# A minibinder against a response regulator receiver domain, change by change

The target is a response regulator receiver domain-containing protein from the Chryseobacterium group.

Target sequence: MAKRILIFDDDEAILDVLQLVLSGVGYDIVVSNTSNQVIKDVTDFLPDLILMDHHIPNIGGLEAVKLLREHDRFRNIPILYVSASNEIKKYKEHSGADDYIKKPFDIEYLEKKIARYLA

Starting binder sequence: MTIKEMKEKLQRLEKLAEAYAKAELADDEEFEEMKEVVKELFKEENDDPEFRFYRNRLFKIVVIIPLLKRKNQ

This is the structural model for those sequences.
């Protein structure tokens, strides 16, 4: 069965990159373009890994990850925090994400980073 | 970089991507320069939605071009 990735991001160009690259590897991809129903989205899809953009609309990436970490069923799902900010390491630590992906990134970096958490 | 300049570079990147997709003669040096432009744009702390819109589209094409080159192998 293909590994399942849920992406929280609302930027069409970034989503096009992520979907093209990750579907090409063979992952099943679902997108949510807002953070207003994070727990429902995760419940509906049951991902093996989450990509969380810092600027996702509504409550935002920091609060979205905190909600998932507080949830008994979802607290252990790998979460990679995504941002262009030089403060991304701090955001990852404050949110409780497992790692981060700083924009800009290349395909090889993205694939390797994600594969590490889906092994 | 101004929005006008980013639009001009986006047009150039689109033409480069088209050349690579068609296995035509493409300017590899210009592509390498565009990769550096994208890196510099991400160093700029700019929250303007229009700036981010064009920055991300430039990024998309820079990332996709290697895939287009691979498809022609």
């Amino acid at each position: 069965m293909a590994k399942r990735i849920l992406i929280f991001d609302d930027d069409e160009a970034i989503l096009d990159v992520l979907q093209l690259v990750l579907s090409g590897v063979g992952y099943d991809i679902v997108v949510s373009n807002t953070s207003n129903q994070v727990i429902k989205d995760v419940t509906d899809f049951l991902p093996d890994l989450i990509l969380m953009d810092h600027h996702i609309p509504n409550i935002g990436g920091l609060e979205a990850v905190k909600l998932l970490r507080e949830h008994d069923r979802f607290r252990n799902i790998p979460i990679l925090y995504v941002s262009a900010s030089n403060e991304i390491k701090k955001y990852k630590e404050h949110s409780g994400a497992d790692d981060y992906i700083k924009k800009p990134f290349d395909i090889e970096y993205l694939e390797k980073k994600i594969a590490r958490y889906l092994a | 970089m101004t929005i006008k300049e980013m639009k001009e570079k986006l047009q150039r990147l689109e033409k480069l991507a088209e050349a690579y997709a068609k296995a035509e003669l493409a300017d590899d040096e210009e592509f390498e320069e565009m990769k550096e432009v994208v890196k510099e744009l991400f160093k700029e702390e700019n929250d303007d939605p229009e700036f981010r819109f064009y920055r991300n589209r430039l990024f998309k094409i820079v990332v996709i071009i290697p895939l287009l080159k691979r498809k022609n192998q």

Every structure and every binding outcome described here comes from a structure prediction model; none was measured in a laboratory.

## 1. p.Ala23Gly and p.Glu40Lys

Together, p.Ala23Gly and p.Glu40Lys in the binder are predicted to produce binding equivalent to that of the baseline, which at this point is the starting design. Ala23 sits in a loop and Glu40 in helix 2, and neither has a steady contact with the target before or after the change. The binder's Phe59 does pick up packing against the target's Val17, but this brings no predicted gain. The level result probably reflects how far both positions lie from the working surface, where even a reversed charge at residue 40 has little to act on. The starting design remains the baseline.

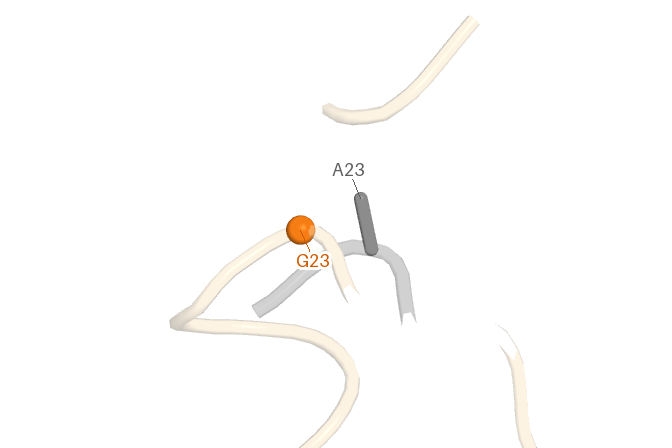
Close-up of p.Ala23Gly, with the old side chain in gray and the new one in orange, the old binder laid onto the new pose; no target residue is close enough to be drawn. These views use one predicted model apiece and draw its polar contacts as dashes; only those that persist from model to model count as bonds in the text.

## 2. p.Glu45Asp and p.Leu67Glu

If p.Glu45Asp and p.Leu67Glu go ahead together, the baseline is predicted to be matched as a binder of the target. Glu45, in a loop, only grazes the target's Asn86, and Asp45 loses even that. Leu67, in helix 3, packs against the target's Leu20 and Ile107. Glu67 instead forms a salt bridge with Lys103 and packs on Ala84, though it also comes near Asp53, which has the same negative charge. The binder settles in a different pose, so this is not a simple swap within one interface. The new attraction to Lys103 may offset the lost greasy contacts. The baseline is unchanged.

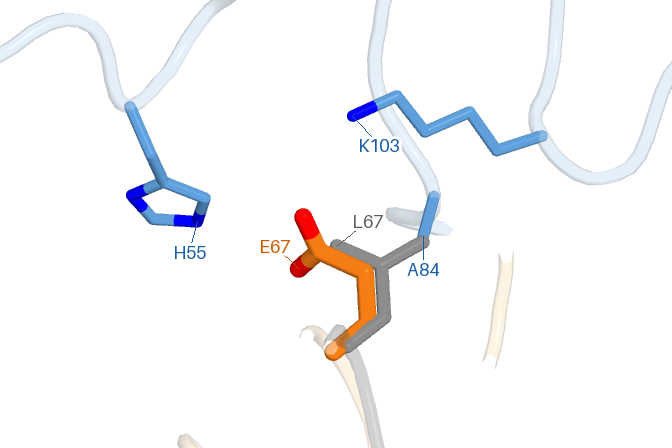
Close-up of p.Leu67Glu, the old binder laid onto the new pose, with the target's His55, Ala84 and Lys103.

## 3. p.Glu45Arg and p.Arg55Leu

Binding of this binder to the target, given p.Glu45Arg and p.Arg55Leu, is predicted to drop sharply. In the baseline, Glu45 lightly touches the target's Asn86 from its loop, and Arg55 in helix 3 lightly touches Ala84. With both changes in place the model no longer settles on a reliable arrangement of the two proteins, so there are no new contacts to interpret. One change reverses a charge and the other removes one, but such slight original contacts do not explain so large a loss, nor show which change causes it. The starting design stays as the baseline.

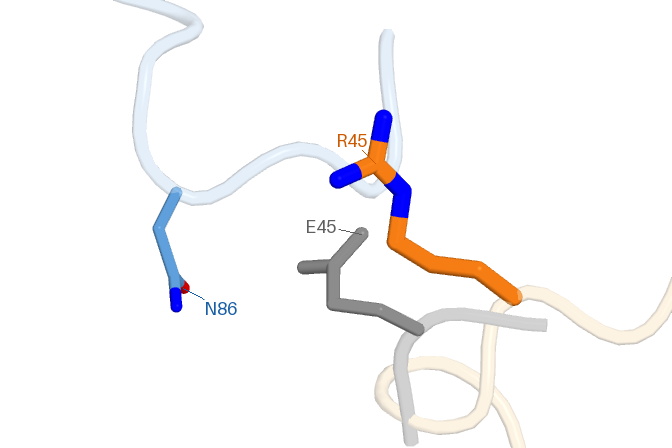
Close-up of p.Glu45Arg, with the target's Asn86.

## 4. p.Glu45Asp and p.Arg57Gln

With p.Glu45Asp and p.Arg57Gln, the interaction is predicted to be undisturbed. As in trial 2, Asp45 gives up a faint contact with the target's Asn86. The larger rearrangement is at residue 57 in helix 3. Arg57 makes a salt bridge with the target's Glu12 and packs on Ala13, whereas Gln57, which is polar but uncharged, keeps only a light touch on Ala13. Since the prediction holds level without the salt bridge, that bridge may contribute little in this baseline. Neither change is carried forward.

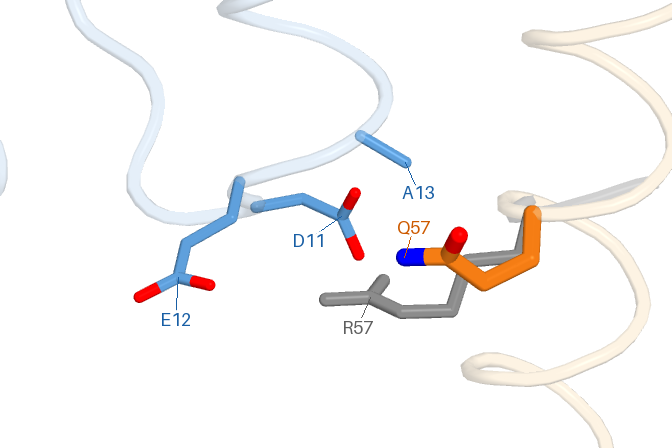
Close-up of p.Arg57Gln, with the target's Asp11, Glu12 and Ala13.

## 5. p.Lys39Glu

The change p.Lys39Glu is predicted to be neutral for binding the target, relative to the baseline. Lys39 lies in helix 2 and only skims the target's Pro104; Glu39 has no steady contact at all. Elsewhere, the binder's Arg52 now packs on the target's His55. Proline carries no charge, so reversing the charge beside it probably costs little. The baseline keeps Lys39.

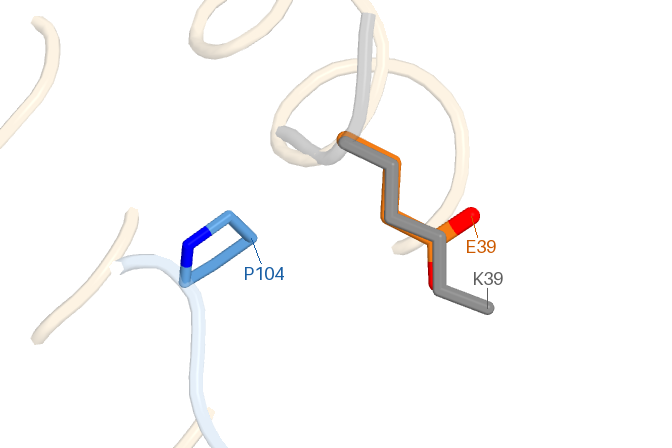
Close-up of p.Lys39Glu, with the target's Pro104.

## 6. p.Arg55Phe

In the binder, p.Arg55Phe is predicted to produce far looser binding than the baseline. This single change puts an aromatic ring where helix 3 has a charged side chain, and the model finds no dependable placement for the resulting binder. Arg55 has only a slight contact with the target's Ala84, so the listed contacts cannot account for the size of the drop. Still, the result shows that residue 55 can matter by itself, and p.Arg55Leu was also part of a heavily losing pair in trial 3. Losing the positive charge is common to both and may be part of the reason. Arg55 stays in the baseline.

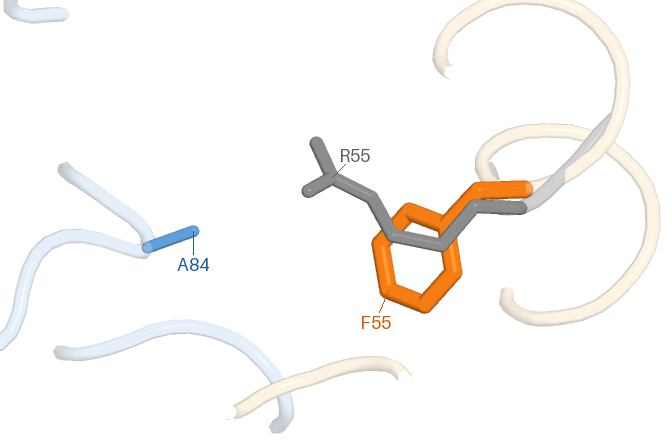
Close-up of p.Arg55Phe, the variant laid onto the earlier design's pose, with the target's Ala84.

## 7. p.Val63Trp

If p.Val63Trp goes ahead, the baseline is predicted to be by far the better binder of the target. Val63 sits in helix 3 and packs on the target's Val17 and Ile107, a small greasy side chain meeting two others. Tryptophan is also largely hydrophobic but much bulkier, and with it the predicted complex loses its definition. The likely problem is size: the space that suits valine may not admit a double ring. The starting design is still the baseline.

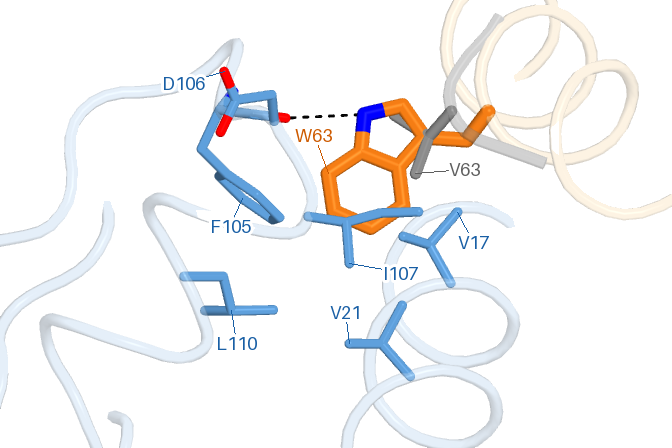
Close-up of p.Val63Trp, with target residues including Val17, Val21, Phe105 and Ile107.

## 8. p.Arg52Ile

Binding of this binder to the target, given p.Arg52Ile, is predicted to rise. Arg52, in helix 3, makes only a faint contact with the target's His55, and Ile52 makes no steady contact. A charged side chain is therefore exchanged for a greasy one with no visible gain at the interface, and the contacts do not explain the improvement. The change is carried forward: the baseline now has Ile52. In this new baseline, the salt bridge from the binder's Arg57 goes to the target's Asp11 rather than Glu12.

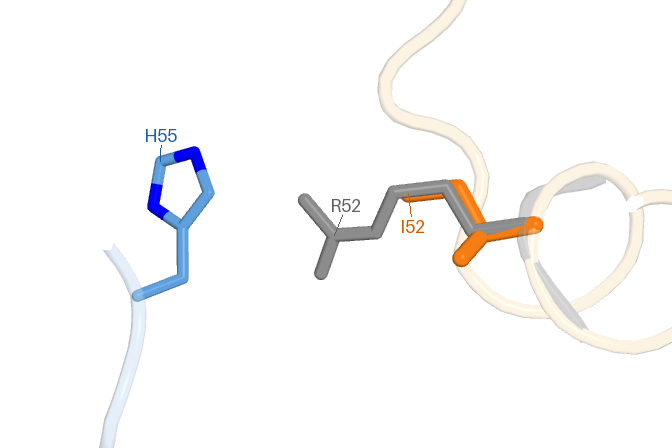
Close-up of p.Arg52Ile, with the target's His55.

## 9. p.Arg57Leu and p.Leu67Ile

With p.Arg57Leu and p.Leu67Ile, the interaction is predicted to be undermined, by a plain but not extreme margin. Arg57 pairs with the target's Asp11 and packs on Ala13; Leu57 cannot form a salt bridge and just brushes Ala13. At residue 67, isoleucine keeps the same packing partners as leucine, the target's Leu20 and Ile107. The lost charge pairing at residue 57 is the more visible difference and may account for some of the decline, although the two changes are not separated here. The baseline with Ile52 stands.

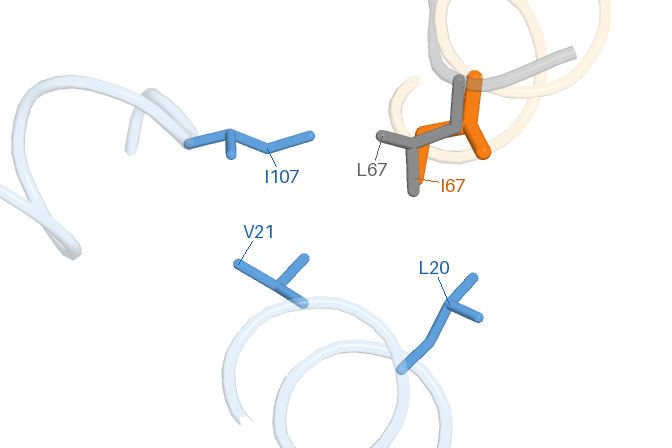
Close-up of p.Leu67Ile, with the target's Leu20, Val21 and Ile107.

## 10. p.Phe42Leu and p.Val63Arg

Together, p.Phe42Leu and p.Val63Arg are predicted to be severely detrimental to binding the target, relative to the baseline. Phe42, in helix 2, packs on the target's Ala84, Lys103 and Pro104, while Val63 packs on Val17 and Ile107. Once both are replaced, the model cannot place the binder with confidence. Arginine is larger than valine and brings a charge to a greasy patch, which probably suits it poorly; the bulky tryptophan of trial 7 also fails there. How much the smaller, non-aromatic Leu42 adds is unknown. The baseline does not move.

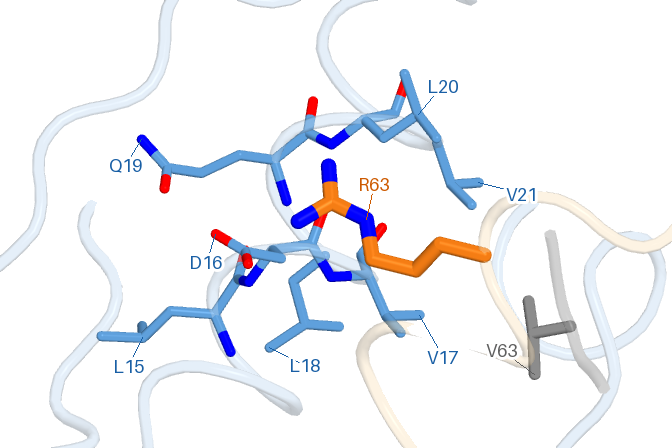
Close-up of p.Val63Arg, the variant laid onto the earlier design's pose, with target residues including Asp16, Val17 and Leu20.

## 11. p.Phe42Gln and p.Leu67Phe

The pair p.Phe42Gln and p.Leu67Phe in the binder is predicted to produce far looser binding than the baseline. Glutamine replaces the aromatic ring that packs on the target's Ala84, Lys103 and Pro104, and phenylalanine replaces the leucine that packs on Leu20 and Ile107. No trustworthy pose remains to show where the new side chains go. A polar side chain is probably a weak substitute for Phe42 against this largely greasy patch, but the bulkier Phe67 may share the blame. Neither change is kept.

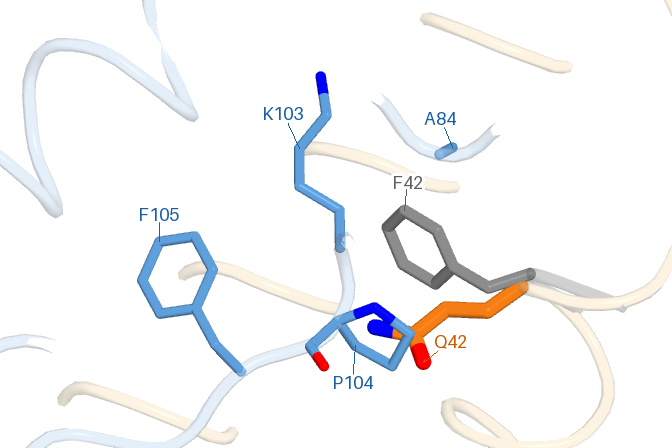
Close-up of p.Phe42Gln, the variant laid onto the earlier design's pose, with the target's Ala84, Lys103, Pro104 and Phe105.

## 12. p.Phe59Leu and p.Leu67Ala

If p.Phe59Leu and p.Leu67Ala go ahead together, the baseline is predicted to be much the better binder of the target. Phe59, in helix 3, packs on the target's Ile14, Pro104 and Phe105; Leu67 packs on Leu20 and Ile107. Both replacements are still nonpolar, but both are smaller, and the predicted complex becomes unreliable. A plausible reading is that too little hydrophobic surface is left to cover these target residues. The pair cannot show which loss weighs more, and the baseline keeps both original side chains.

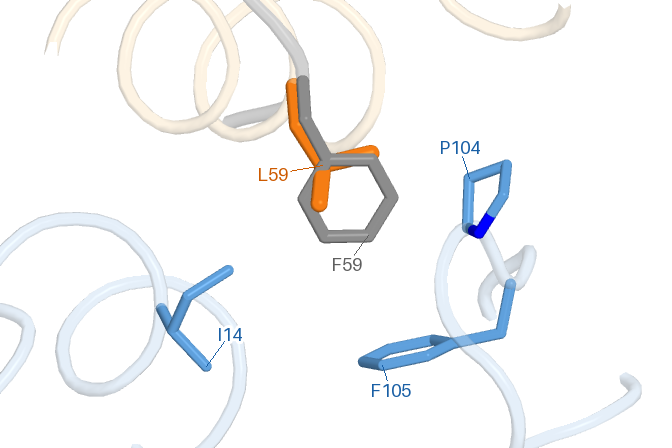
Close-up of p.Phe59Leu, the variant laid onto the earlier design's pose, with the target's Ile14, Pro104 and Phe105.

## 13. p.Arg57His and p.Lys60Glu

Binding of this binder to the target, given p.Arg57His and p.Lys60Glu, is predicted to drop steeply. Both residues are in helix 3 and both face acidic partners: Arg57 forms a salt bridge with the target's Asp11, and Lys60 forms one with Asp16 while packing on Ala13 and Val17. The variant has no well-defined pose. Glutamate at residue 60 would put a negative charge where the target already has one, so repulsion is a likely contributor. Histidine's part cannot be told apart. The baseline is retained.

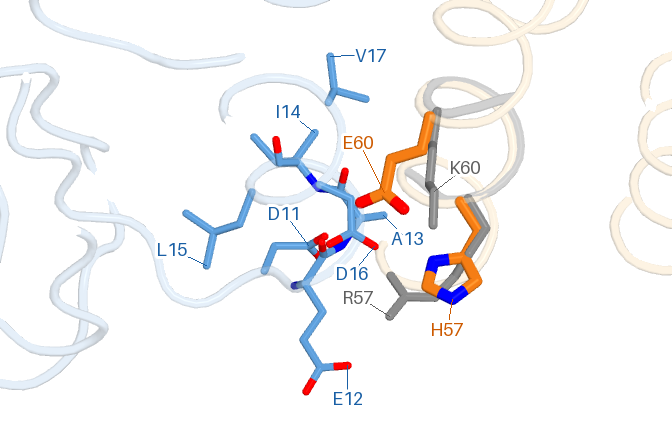
Close-up of p.Lys60Glu and p.Arg57His, the variant laid onto the earlier design's pose, with target residues including Asp11, Glu12, Ala13 and Asp16.

## 14. p.Arg55Trp and p.Phe59Met

With p.Arg55Trp and p.Phe59Met, the interaction is predicted to be badly undermined. Arg55 has its usual slight contact with the target's Ala84, and Phe59 its packing on Ile14, Pro104 and Phe105. The model offers no convincing arrangement for the double variant. Methionine is greasy but lacks an aromatic ring, which may matter beside Pro104 and Phe105. Tryptophan, for its part, removes the charge at residue 55, as phenylalanine did in trial 6, so either change could be responsible. Both are left out of the baseline.

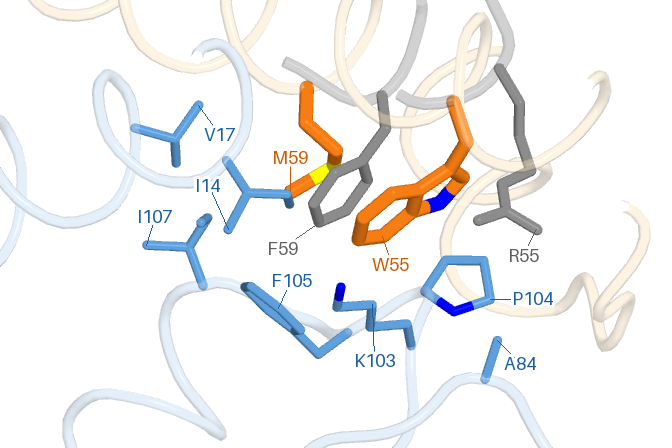
Close-up of p.Phe59Met and p.Arg55Trp, with target residues including Ile14, Ala84, Pro104 and Phe105.

## 15. p.Asn56Tyr

Relative to the baseline, p.Asn56Tyr is predicted to be strongly detrimental to binding the target. Asn56, in helix 3, hydrogen-bonds to the target's Asp11 and packs on both Asp11 and Ile14. Tyrosine can also form hydrogen bonds, yet the pose falls apart in the prediction. Its much greater size is the likelier obstacle at a position where a compact side chain lies close to the target. This is a single change, so the loss belongs to residue 56. The baseline keeps asparagine.

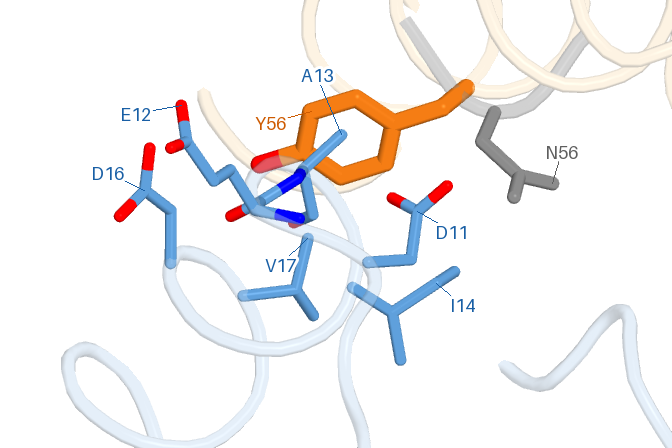
Close-up of p.Asn56Tyr, the variant laid onto the earlier design's pose, with target residues including Asp11, Ala13 and Ile14.

## 16. p.Val38Leu and p.Asn56Leu

In the binder, p.Val38Leu and p.Asn56Leu are together predicted to produce far looser binding than the baseline. Val38, in helix 2, only grazes the target's Pro104, whereas Asn56 has its hydrogen bond to Asp11 and its packing on Asp11 and Ile14. Again no clear pose emerges. Leucine's side chain cannot hydrogen-bond, so the link to Asp11 would be lost, a probable cost beside a charged residue. Val38 changes too, so the loss is not assigned to residue 56 alone. The baseline is as before.

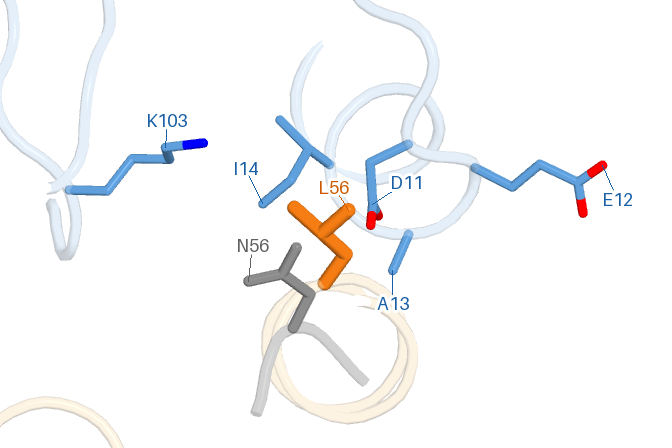
Close-up of p.Asn56Leu, the variant laid onto the earlier design's pose, with target residues including Asp11, Ala13 and Ile14.

## 17. p.Val38Ala and p.Arg57Gln

If p.Val38Ala and p.Arg57Gln go ahead together, the baseline is predicted to be far and away the better binder of the target. Ala38 loses the faint contact with the target's Pro104. Gln57 loses the salt bridge with Asp11 and retains a light touch on Ala13. In trial 4, p.Arg57Gln was part of a pair that held level, but that was with Arg52 and without p.Val38Ala. The loss of charge may cost more in the present baseline, or the smaller Ala38 may do the harm; the contacts do not decide between them. Val38 and Arg57 both stay.

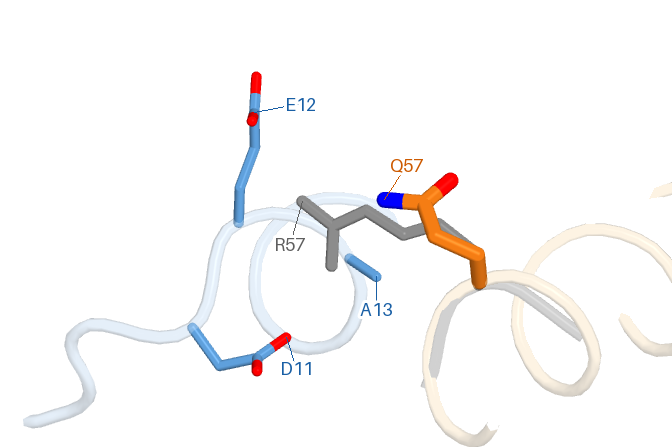
Close-up of p.Arg57Gln, with the target's Asp11, Glu12 and Ala13.

## 18. p.Lys39Glu and p.Pro66Glu

Binding of this binder to the target, given p.Lys39Glu and p.Pro66Glu, is predicted to rise. Glu39 touches the target's Pro104 as lightly as Lys39 did. In helix 3, Pro66 barely reaches Ile107, while Glu66 packs on it. Nearby, the binder's Arg70 gains a salt bridge with the target's Glu111, and Leu67 gives up its packing on Leu20 but keeps Ile107. The new charge pairing may help outweigh that loss. Because p.Lys39Glu alone was neutral in the starting design, p.Pro66Glu may matter more, though it is never tried by itself. Both changes are carried forward.

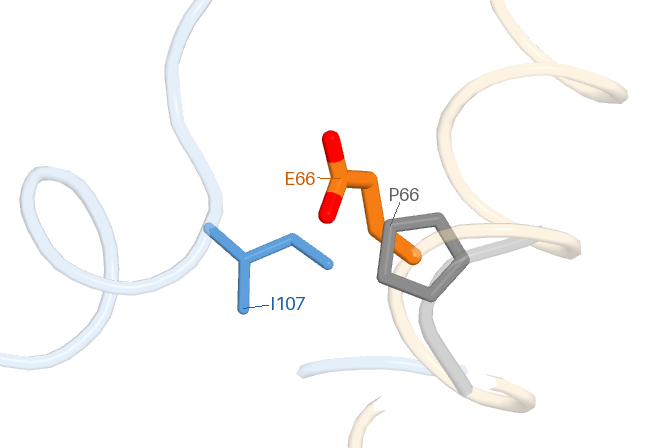
Close-up of p.Pro66Glu, with the target's Ile107.

## The best design

The overall best is the design from trial 18, which combines Glu39, Ile52 and Glu66. It is predicted to bind far better than the starting design, with a confidently modelled interface.

Best binder sequence: MTIKEMKEKLQRLEKLAEAYAKAELADDEEFEEMKEVVEELFKEENDDPEFIFYRNRLFKIVVIIELLKRKNQ

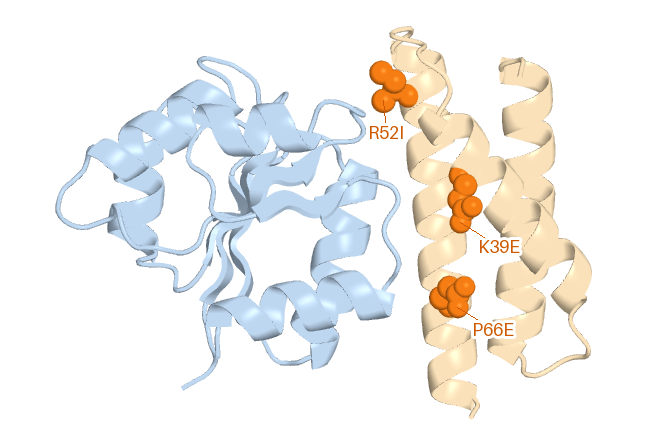
The whole final complex, with the target in pale blue, the binder in pale orange, and the side chains that differ from the start as orange spheres.

## What this target wants from a binder

The predictions favor a binder whose helix 3 carries most of the interface, with Phe42 of helix 2 adding to it. The target offers a greasy surface, including Ile14, Val17, Leu20, Pro104, Phe105 and Ile107, edged by the acidic residues Asp11, Glu12 and Asp16.

For the greasy part, the predictions favor keeping phenylalanine at 42 and 59, though every replacement there was tried alongside another change. Position 63 favors small, nonpolar valine: tryptophan fails alone, and arginine fails as part of a pair. Position 67 is less settled. Leucine serves well, isoleucine preserves its contacts, and glutamate was tolerated only with a shifted pose.

For the acidic edge, a positive charge at 60 looks favorable, since Lys60 pairs with Asp16. Arg57 is worth keeping, but its value seems to depend on the rest of the design. Position 56 favors compact, polar asparagine beside Asp11; tyrosine alone is predicted to be very costly.

Some positions matter in ways the contacts do not show. Arg55 hardly meets the target, yet phenylalanine there is predicted to ruin binding, so greasy replacements are best avoided. Isoleucine at 52 is favored without a visible cause. Glutamate at 66, tested only together with Glu39, accompanies better packing on Ile107 and a salt bridge between Arg70 and Glu111.

Overall, the predictions favor preserving the fitted greasy core and the positive charges facing acidic residues, and looking for gains around its margins. They warn against bulk at 56 and 63, and against assuming that a residue with few contacts is free to change.